# Mutations in a minibinder against a kinase-like protein

The binder covered a largely hydrophobic patch on a kinase-like protein, formed by helices and a neighbouring strand and edged with charged side chains. All structures and binding outcomes described here came from computation, and none was measured experimentally.

Target sequence, possibly one domain of the protein: MPPTLHLPVGLPGSGKTTLARQLEQEHAALRLSPDEWMLPLFGAGDVDGKRDVLERQLLWGVAARALSLGVSVVLDYGLWSREERALYRERVRTLGVRAELHVLDVPLDELWRRLEERNRNLPPDTFPVTRAELEEWDGWFQRPDAAELAQWAELR

Starting binder, 93 residues: SFREAARKFFEETEEELKEKFPDLSDEEIDEQLAIFFNNLLSAAETGDFDQFRDNFKRFLKKIFDLSDEEAEEIADIFFDIAEKYGLFEEARR

The predicted pose of the binder on its target:
Amino acid sequence: MPPTLHLPVGLPGSGKTTLARQLEQEHAALRLSPDEWMLPLFGAGDVDGKRDVLERQLLWGVAARALSLGVSVVLDYGLWSREERALYRERVRTLGVRAELHVLDVPLDELWRRLEERNRNLPPDTFPVTRAELEEWDGWFQRPDAAELAQWAELR
Amino acid sequence: SFREAARKFFEETEEELKEKFPDLSDEEIDEQLAIFFNNLLSAAETGDFDQFRDNFKRFLKKIFDLSDEEAEEIADIFFDIAEKYGLFEEARR
């Protein structure tokens, strides 16, 4: 099978990580999940700029090497920004490998219901999410439009 | 703490790899450390370490074009040093 870069896209609560783990198993892929790095390495309060460097530099080096040698990769990153998705689209073109964007566009009220339940039963390394934070993140999410989806379809 | 164990693990593993595998570049060592750490945290999240070593060796062979013997030797270095600093115990907390 040709190596493929898989890019699940969604807000917290969308099922992004569940999908990312399914893709990992299905393709024997390397799943890169910088969210799991942030608390152990950088502490709860230090995410400014360090996540971008980790994702765009160190982990991309790993991903590019893996893809070039026939190993599929899942970027469990969120990918809310059109500019960020365009960066990875260009990187995939440069490598000459396949890519698939997997959009999980869940309505805000359903996301809140899911996160409200999670907040009542938090895992050890998880912070509670407020409704106001989710609304802010929803406003940041630059959902792919038809033109962007067509560009991703060319890389399938 | 996990951060303190990880720091010691990174430093000693880097030194050992440079000594025993001088043909590995700094970038290759950093990437091997990143794969190990990424997979460690993923295993710790689920509590399932059953395939962690075998998956790490598979990525070493495929991503760094290493022989079975080379991948086993490098995995021994990573796992011995991780055990030395209690990294697995800290990751499980």

Binder helix 1 met target P40 and L41, helix 2 ran across W37, L58 and V62, and helix 3 lay against R65, A66 and V71. Each mutant was made from, and compared with, the current lead, initially the starting binder. Mutations always refer to the binder.

## 1. F64I

Binder F64, in helix 3, rested against target R65. With isoleucine there, predicted binding was far weaker, and no reliable complex emerged. A flat aromatic ring may cover the arginine side chain better than a shorter, branched group.

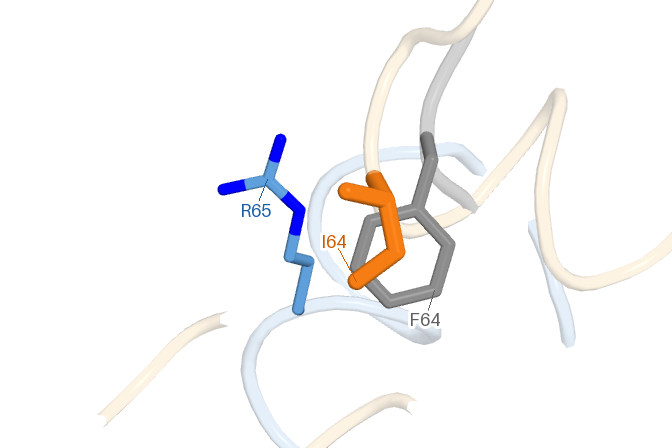
F64I beside target R65, with the old side chain gray, the new one orange and the target blue. Only one of the repeated predictions is pictured each time, with dashes for its possible hydrogen bonds; some don't hold up in repeat predictions, and the text doesn't count them.

## 2. A34H

The methyl group of A34, in helix 2, touched target L58. The histidine mutant came out far behind in the prediction and could not be placed with confidence. There was probably too little room for a polar ring.

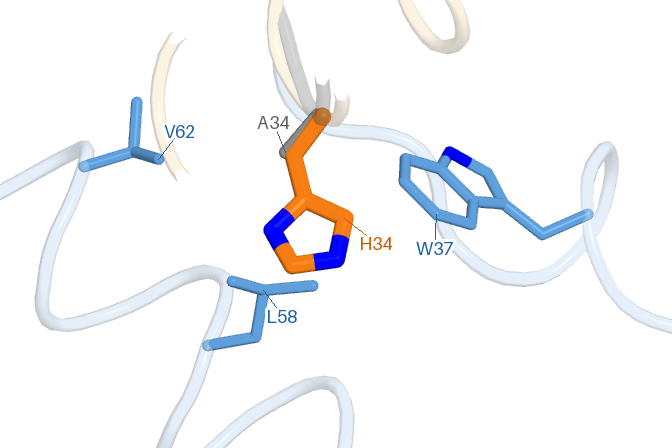
A34H, overlaid on the earlier design's pose, with target W37, L58 and V62.

## 3. I63E

I63, in helix 3, lay against target R65 and A66. Glutamate made predicted binding much weaker and left the binding mode uncertain. Despite the nearby arginine, this site appeared to need a nonpolar side chain.

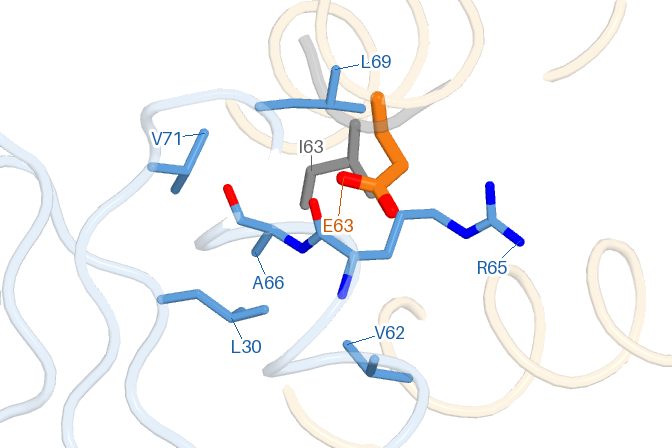
I63E, superimposed on the earlier design's pose, with target R65, A66 and V71.

## 4. N38L

N38, in helix 2, hydrogen-bonded to the target backbone at R31 and S33 and contacted L32 and W37. The leucine mutant fell far behind in the prediction, without a dependable docked structure. Leucine is similar in size but cannot make those bonds, so it probably left target backbone groups unpaired.

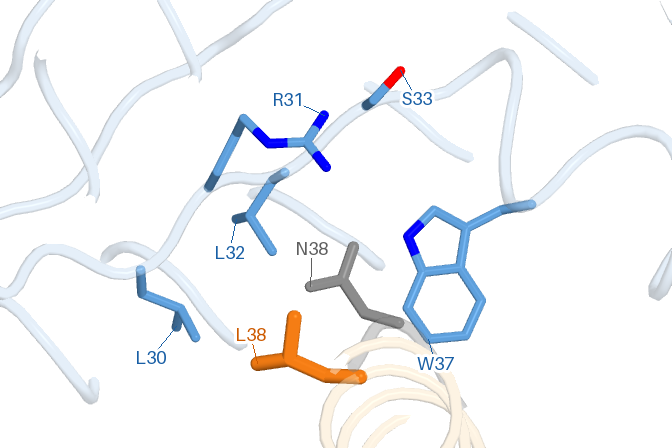
N38L with target R31, L32, S33 and W37.

## 5. E45R

E45, in helix 2, formed a salt bridge with target R21 but also sat close to the like-charged E36. Predicted binding was much stronger with arginine, and this mutant became the current lead. R45 lay against E36 and formed a salt bridge with it. Relieving the repulsion between two acids plausibly outweighed losing the R21 pairing.

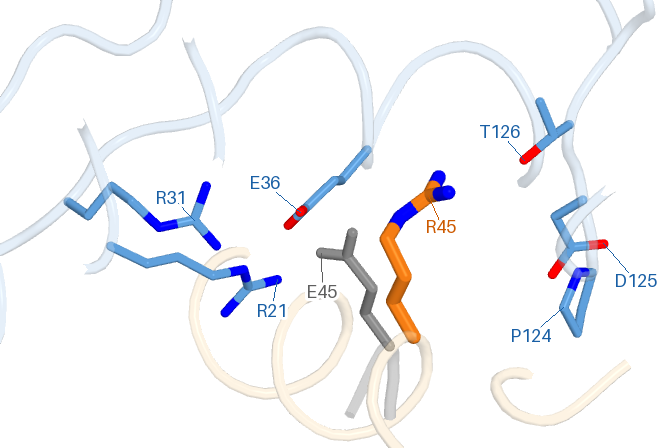
E45R with target R21, R31 and E36.

## 6. E28Q

In the current lead, E28 of helix 2 made a salt bridge with target R65. Glutamine left predicted binding essentially unchanged and was not kept. Q28 still touched R65, while binder R45 lost its salt bridge to target E36. Neither charge pair therefore seemed essential.

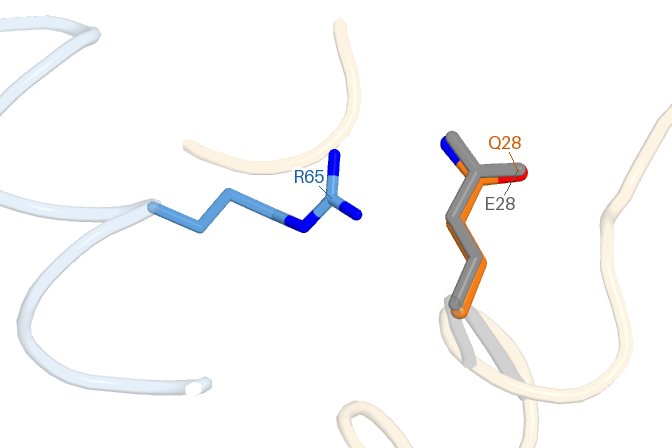
E28Q beside target R65.

## 7. L41S

Binder L41, in helix 2, nestled against target E36, W37 and P40. Serine put the mutant far behind in the prediction, which yielded no trustworthy complex. A small hydroxyl-bearing side chain probably could not provide nonpolar cover for this surface.

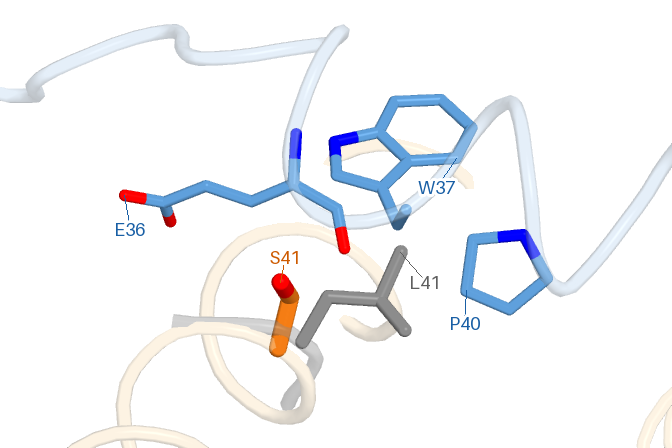
L41S with target E36, W37 and P40.

## 8. I63L

I63 now contacted target R65, A66 and V71. The leucine mutant came out ahead in the prediction and became the current lead. L63 kept those contacts, reached L69 and hydrogen-bonded to R65 through its own backbone, although binder F59 lost touch with target A29 and V71. Branching farther from the backbone may have let leucine fit more closely.

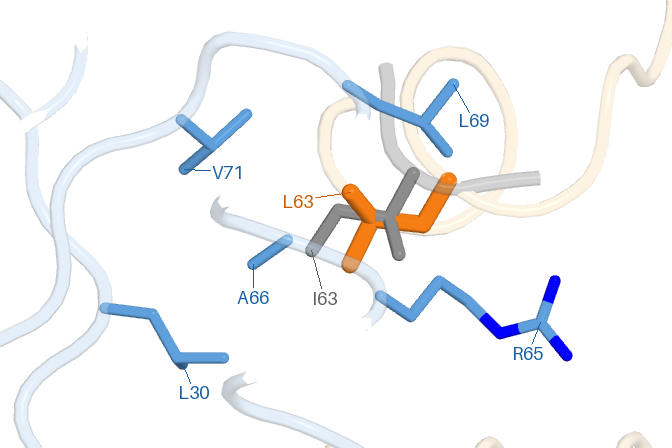
I63L with target R65, A66, L69 and V71.

## 9. L41V

Binder L41, still against target E36, W37 and P40, was shortened to valine. The prediction was about level, and leucine was retained. V41 touched only E36. Given the serine result, nonpolar character seemed to matter more here than reach.

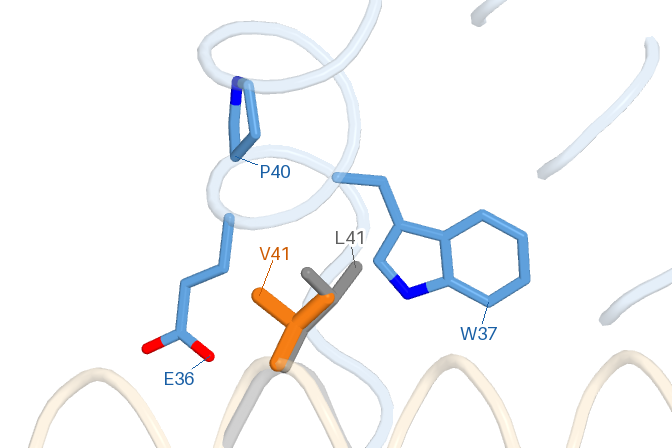
L41V with target E36, W37 and P40.

## 10. A6I and N38Q

A6, in helix 1, only grazed target L41. N38 hydrogen-bonded to W37 and the backbone of R31 and S33, and contacted L32. Together the mutations made predicted binding stronger, and both entered the current lead.

I6 rested on target P40 and L41. Q38 lay along R31, L32, S33 and W37, keeping the bonds to the S33 backbone and W37 and trading the R31 bond for one to E36. Binder I35 also regained contact with target L30. Added hydrophobic cover and a longer amide could each have helped, but neither mutation was tested alone.

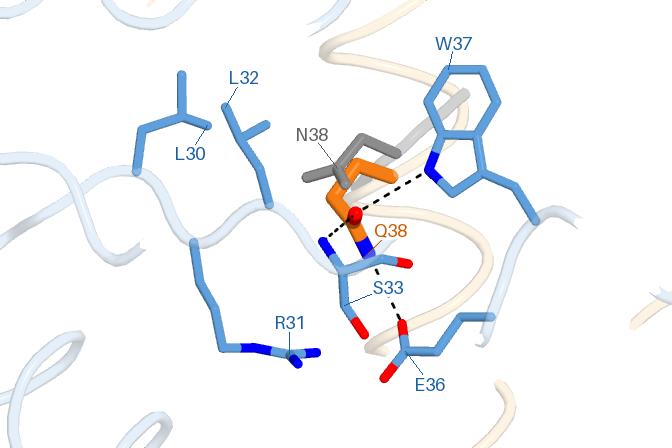
N38Q with target R31, L32, S33, E36 and W37.

## 11. A44G and R45Q

A44, in helix 2, had no persistent target contact, whereas R45 formed a salt bridge with target E36. Predicted binding was much weaker for the double mutant. G44 also stayed clear of the target, and Q45 hydrogen-bonded to both R21 and E36. Glycine may have destabilized the helix, but this mutant alone could not separate that from the lost charge.

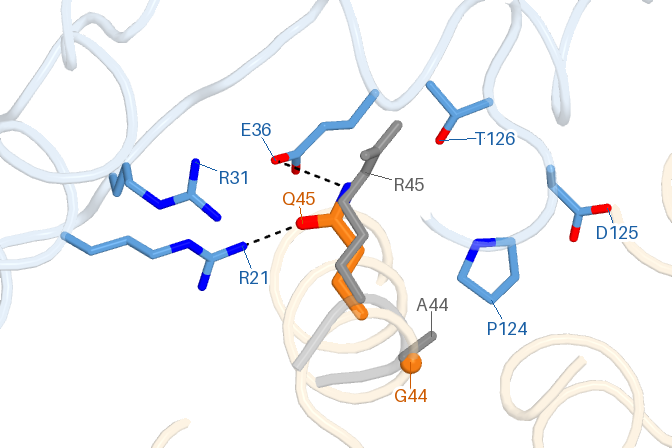
A44G and R45Q with target R21, R31 and E36.

## 12. L63F

L63 contacted target R65, A66, L69 and V71, with a hydrogen bond from its backbone to R65. Phenylalanine came out far behind in the prediction. The ring touched the same residues, but the backbone bond vanished and binder I35 lost target L30. The extra bulk probably nudged the binder out of position.

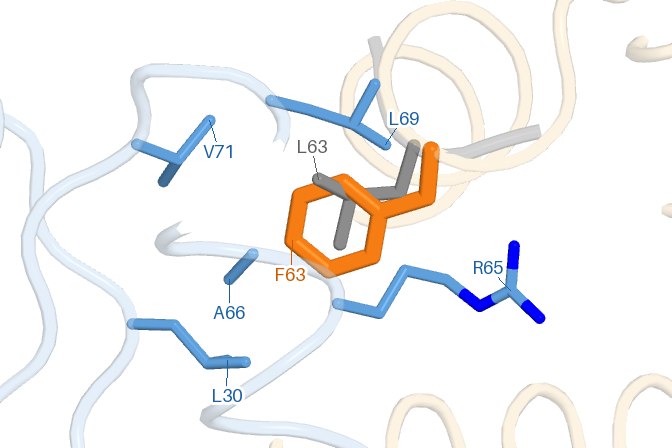
L63F with target L30, R65, A66, L69 and V71.

## 13. E28L

By this stage, E28 only brushed target R65. With leucine, predicted binding became far weaker. L28 was just as marginal a contact, but the bond between the backbone of binder L63 and target R65 disappeared. The effect may have been indirect, since local contacts did not account for it.

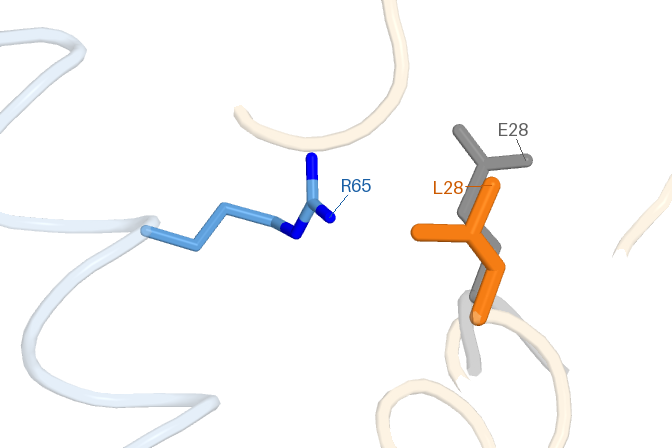
E28L beside target R65.

## 14. L63R

Arginine replaced L63, which lay against target R65, A66, L69 and V71. The mutant dropped far behind in the prediction, with no well-defined placement. Like glutamate, arginine brought charge to a mostly nonpolar site, and it may also have repelled R65.

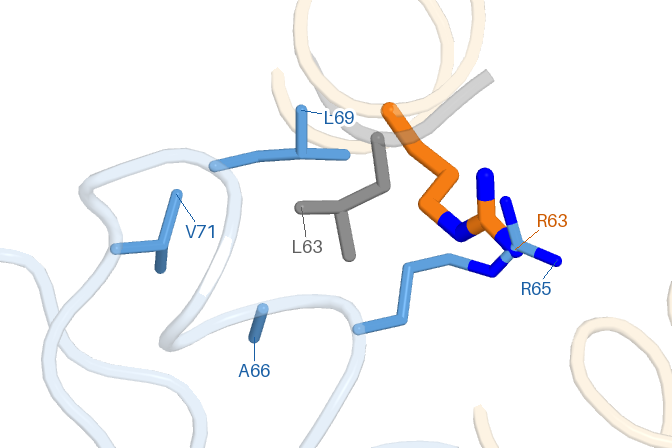
L63R, overlaid on the earlier design's pose, with target R65, A66, L69 and V71.

## 15. R3Q

R3, in helix 1, stretched across target P40, L41 and F42. Glutamine made no appreciable difference to predicted binding and was not adopted. Q3 touched only L41 but hydrogen-bonded to its backbone, which may have offset the smaller footprint.

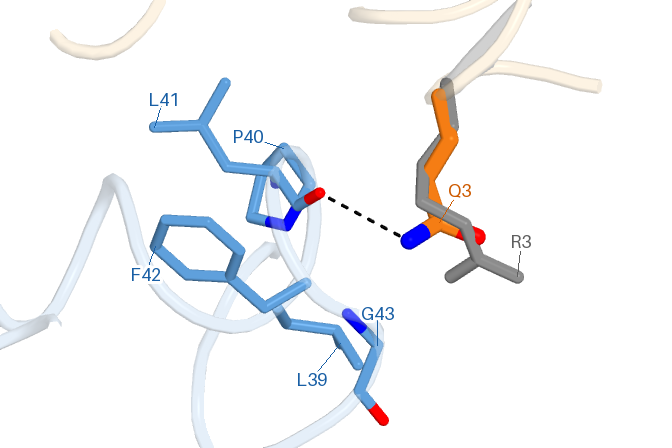
R3Q with target P40, L41 and F42.

## 16. E28Y

E28, in faint contact with target R65, was changed to tyrosine. Predicted binding was much weaker. Y28 lay against R65 and hydrogen-bonded to it, and binder E27 gained a salt bridge to the same arginine. As with E28L, however, the L63 backbone bond was lost. New partners may have drawn R65 out of a more favorable arrangement.

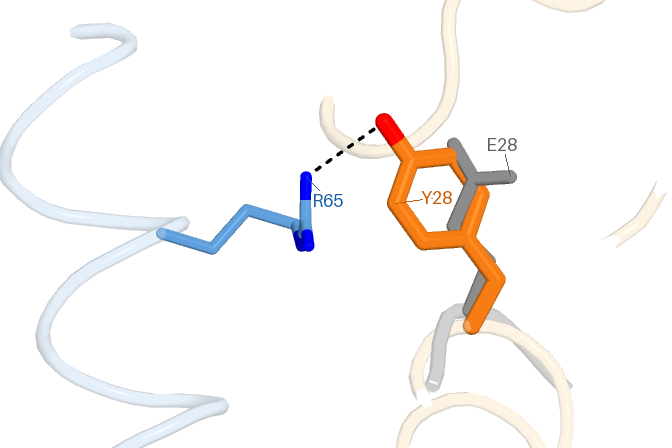
E28Y beside target R65.

## 17. R3Q and R45Q

R3 covered target P40, L41 and F42, and R45 paired with target E36. Changing both to glutamine left the mutant roughly level in the prediction, and the current lead stood. Q3 again bonded to the backbone of target L41, while Q45 touched E36 and hydrogen-bonded to R21.

Because R3Q alone was neutral, position 45 apparently did not need a positive charge. This suggested that E45R had helped mainly by removing an acid, and made A44G the likelier cause of the loss in mutant 11.

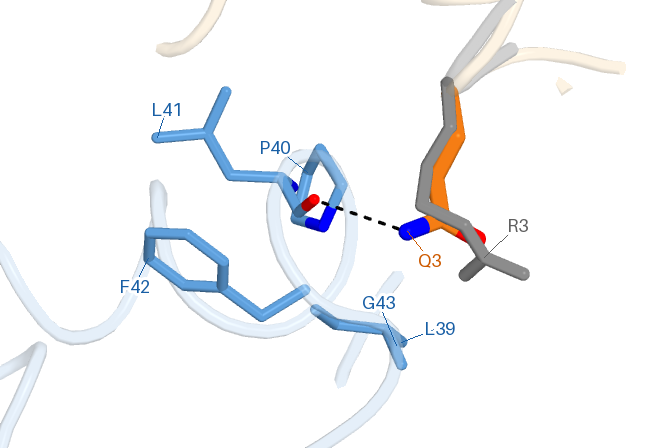
R3Q with target P40, L41 and F42.

## The final design and what the target favored

The best design was mutant 10, which carried A6I, N38Q, E45R and I63L. Its modelled interface was confident, and its predicted binding was far stronger than that of the starting binder.

Final sequence: SFREAIRKFFEETEEELKEKFPDLSDEEIDEQLAIFFQNLLSAARTGDFDQFRDNFKRFLKKLFDLSDEEAEEIADIFFDIAEKYGLFEEARR

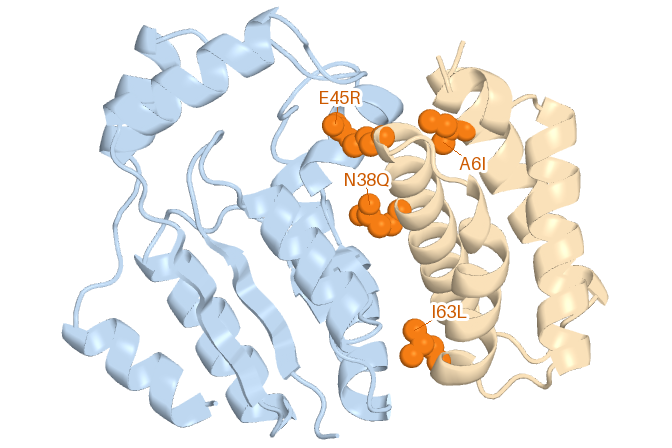
The final complex, with the target pale blue, the binder pale orange and side chains that differ from the start as orange spheres.

The predictions favored a nonpolar interface with a few well-placed polar groups. In helix 2, they favored a small residue at 34 against target L58, an amide at 38 bonding to the backbone around S33, and leucine or valine at 41 near E36 and W37. Position 45, facing E36, suited arginine and appeared to tolerate glutamine. In helix 3, leucine fitted best at 63, against R65, A66, L69 and V71, and phenylalanine was preferred to isoleucine at 64. In helix 1, isoleucine at 6 covered target P40 and L41, though its benefit was seen only together with Q38, and position 3 accepted arginine or glutamine.

The predictions disfavored histidine at 34, leucine at 38, serine at 41, an acid at 45, charge or an aromatic ring at 63, and probably glycine at 44. At 28, beside target R65, they favored keeping glutamate or glutamine and avoiding leucine or tyrosine, even when the replacement added contacts.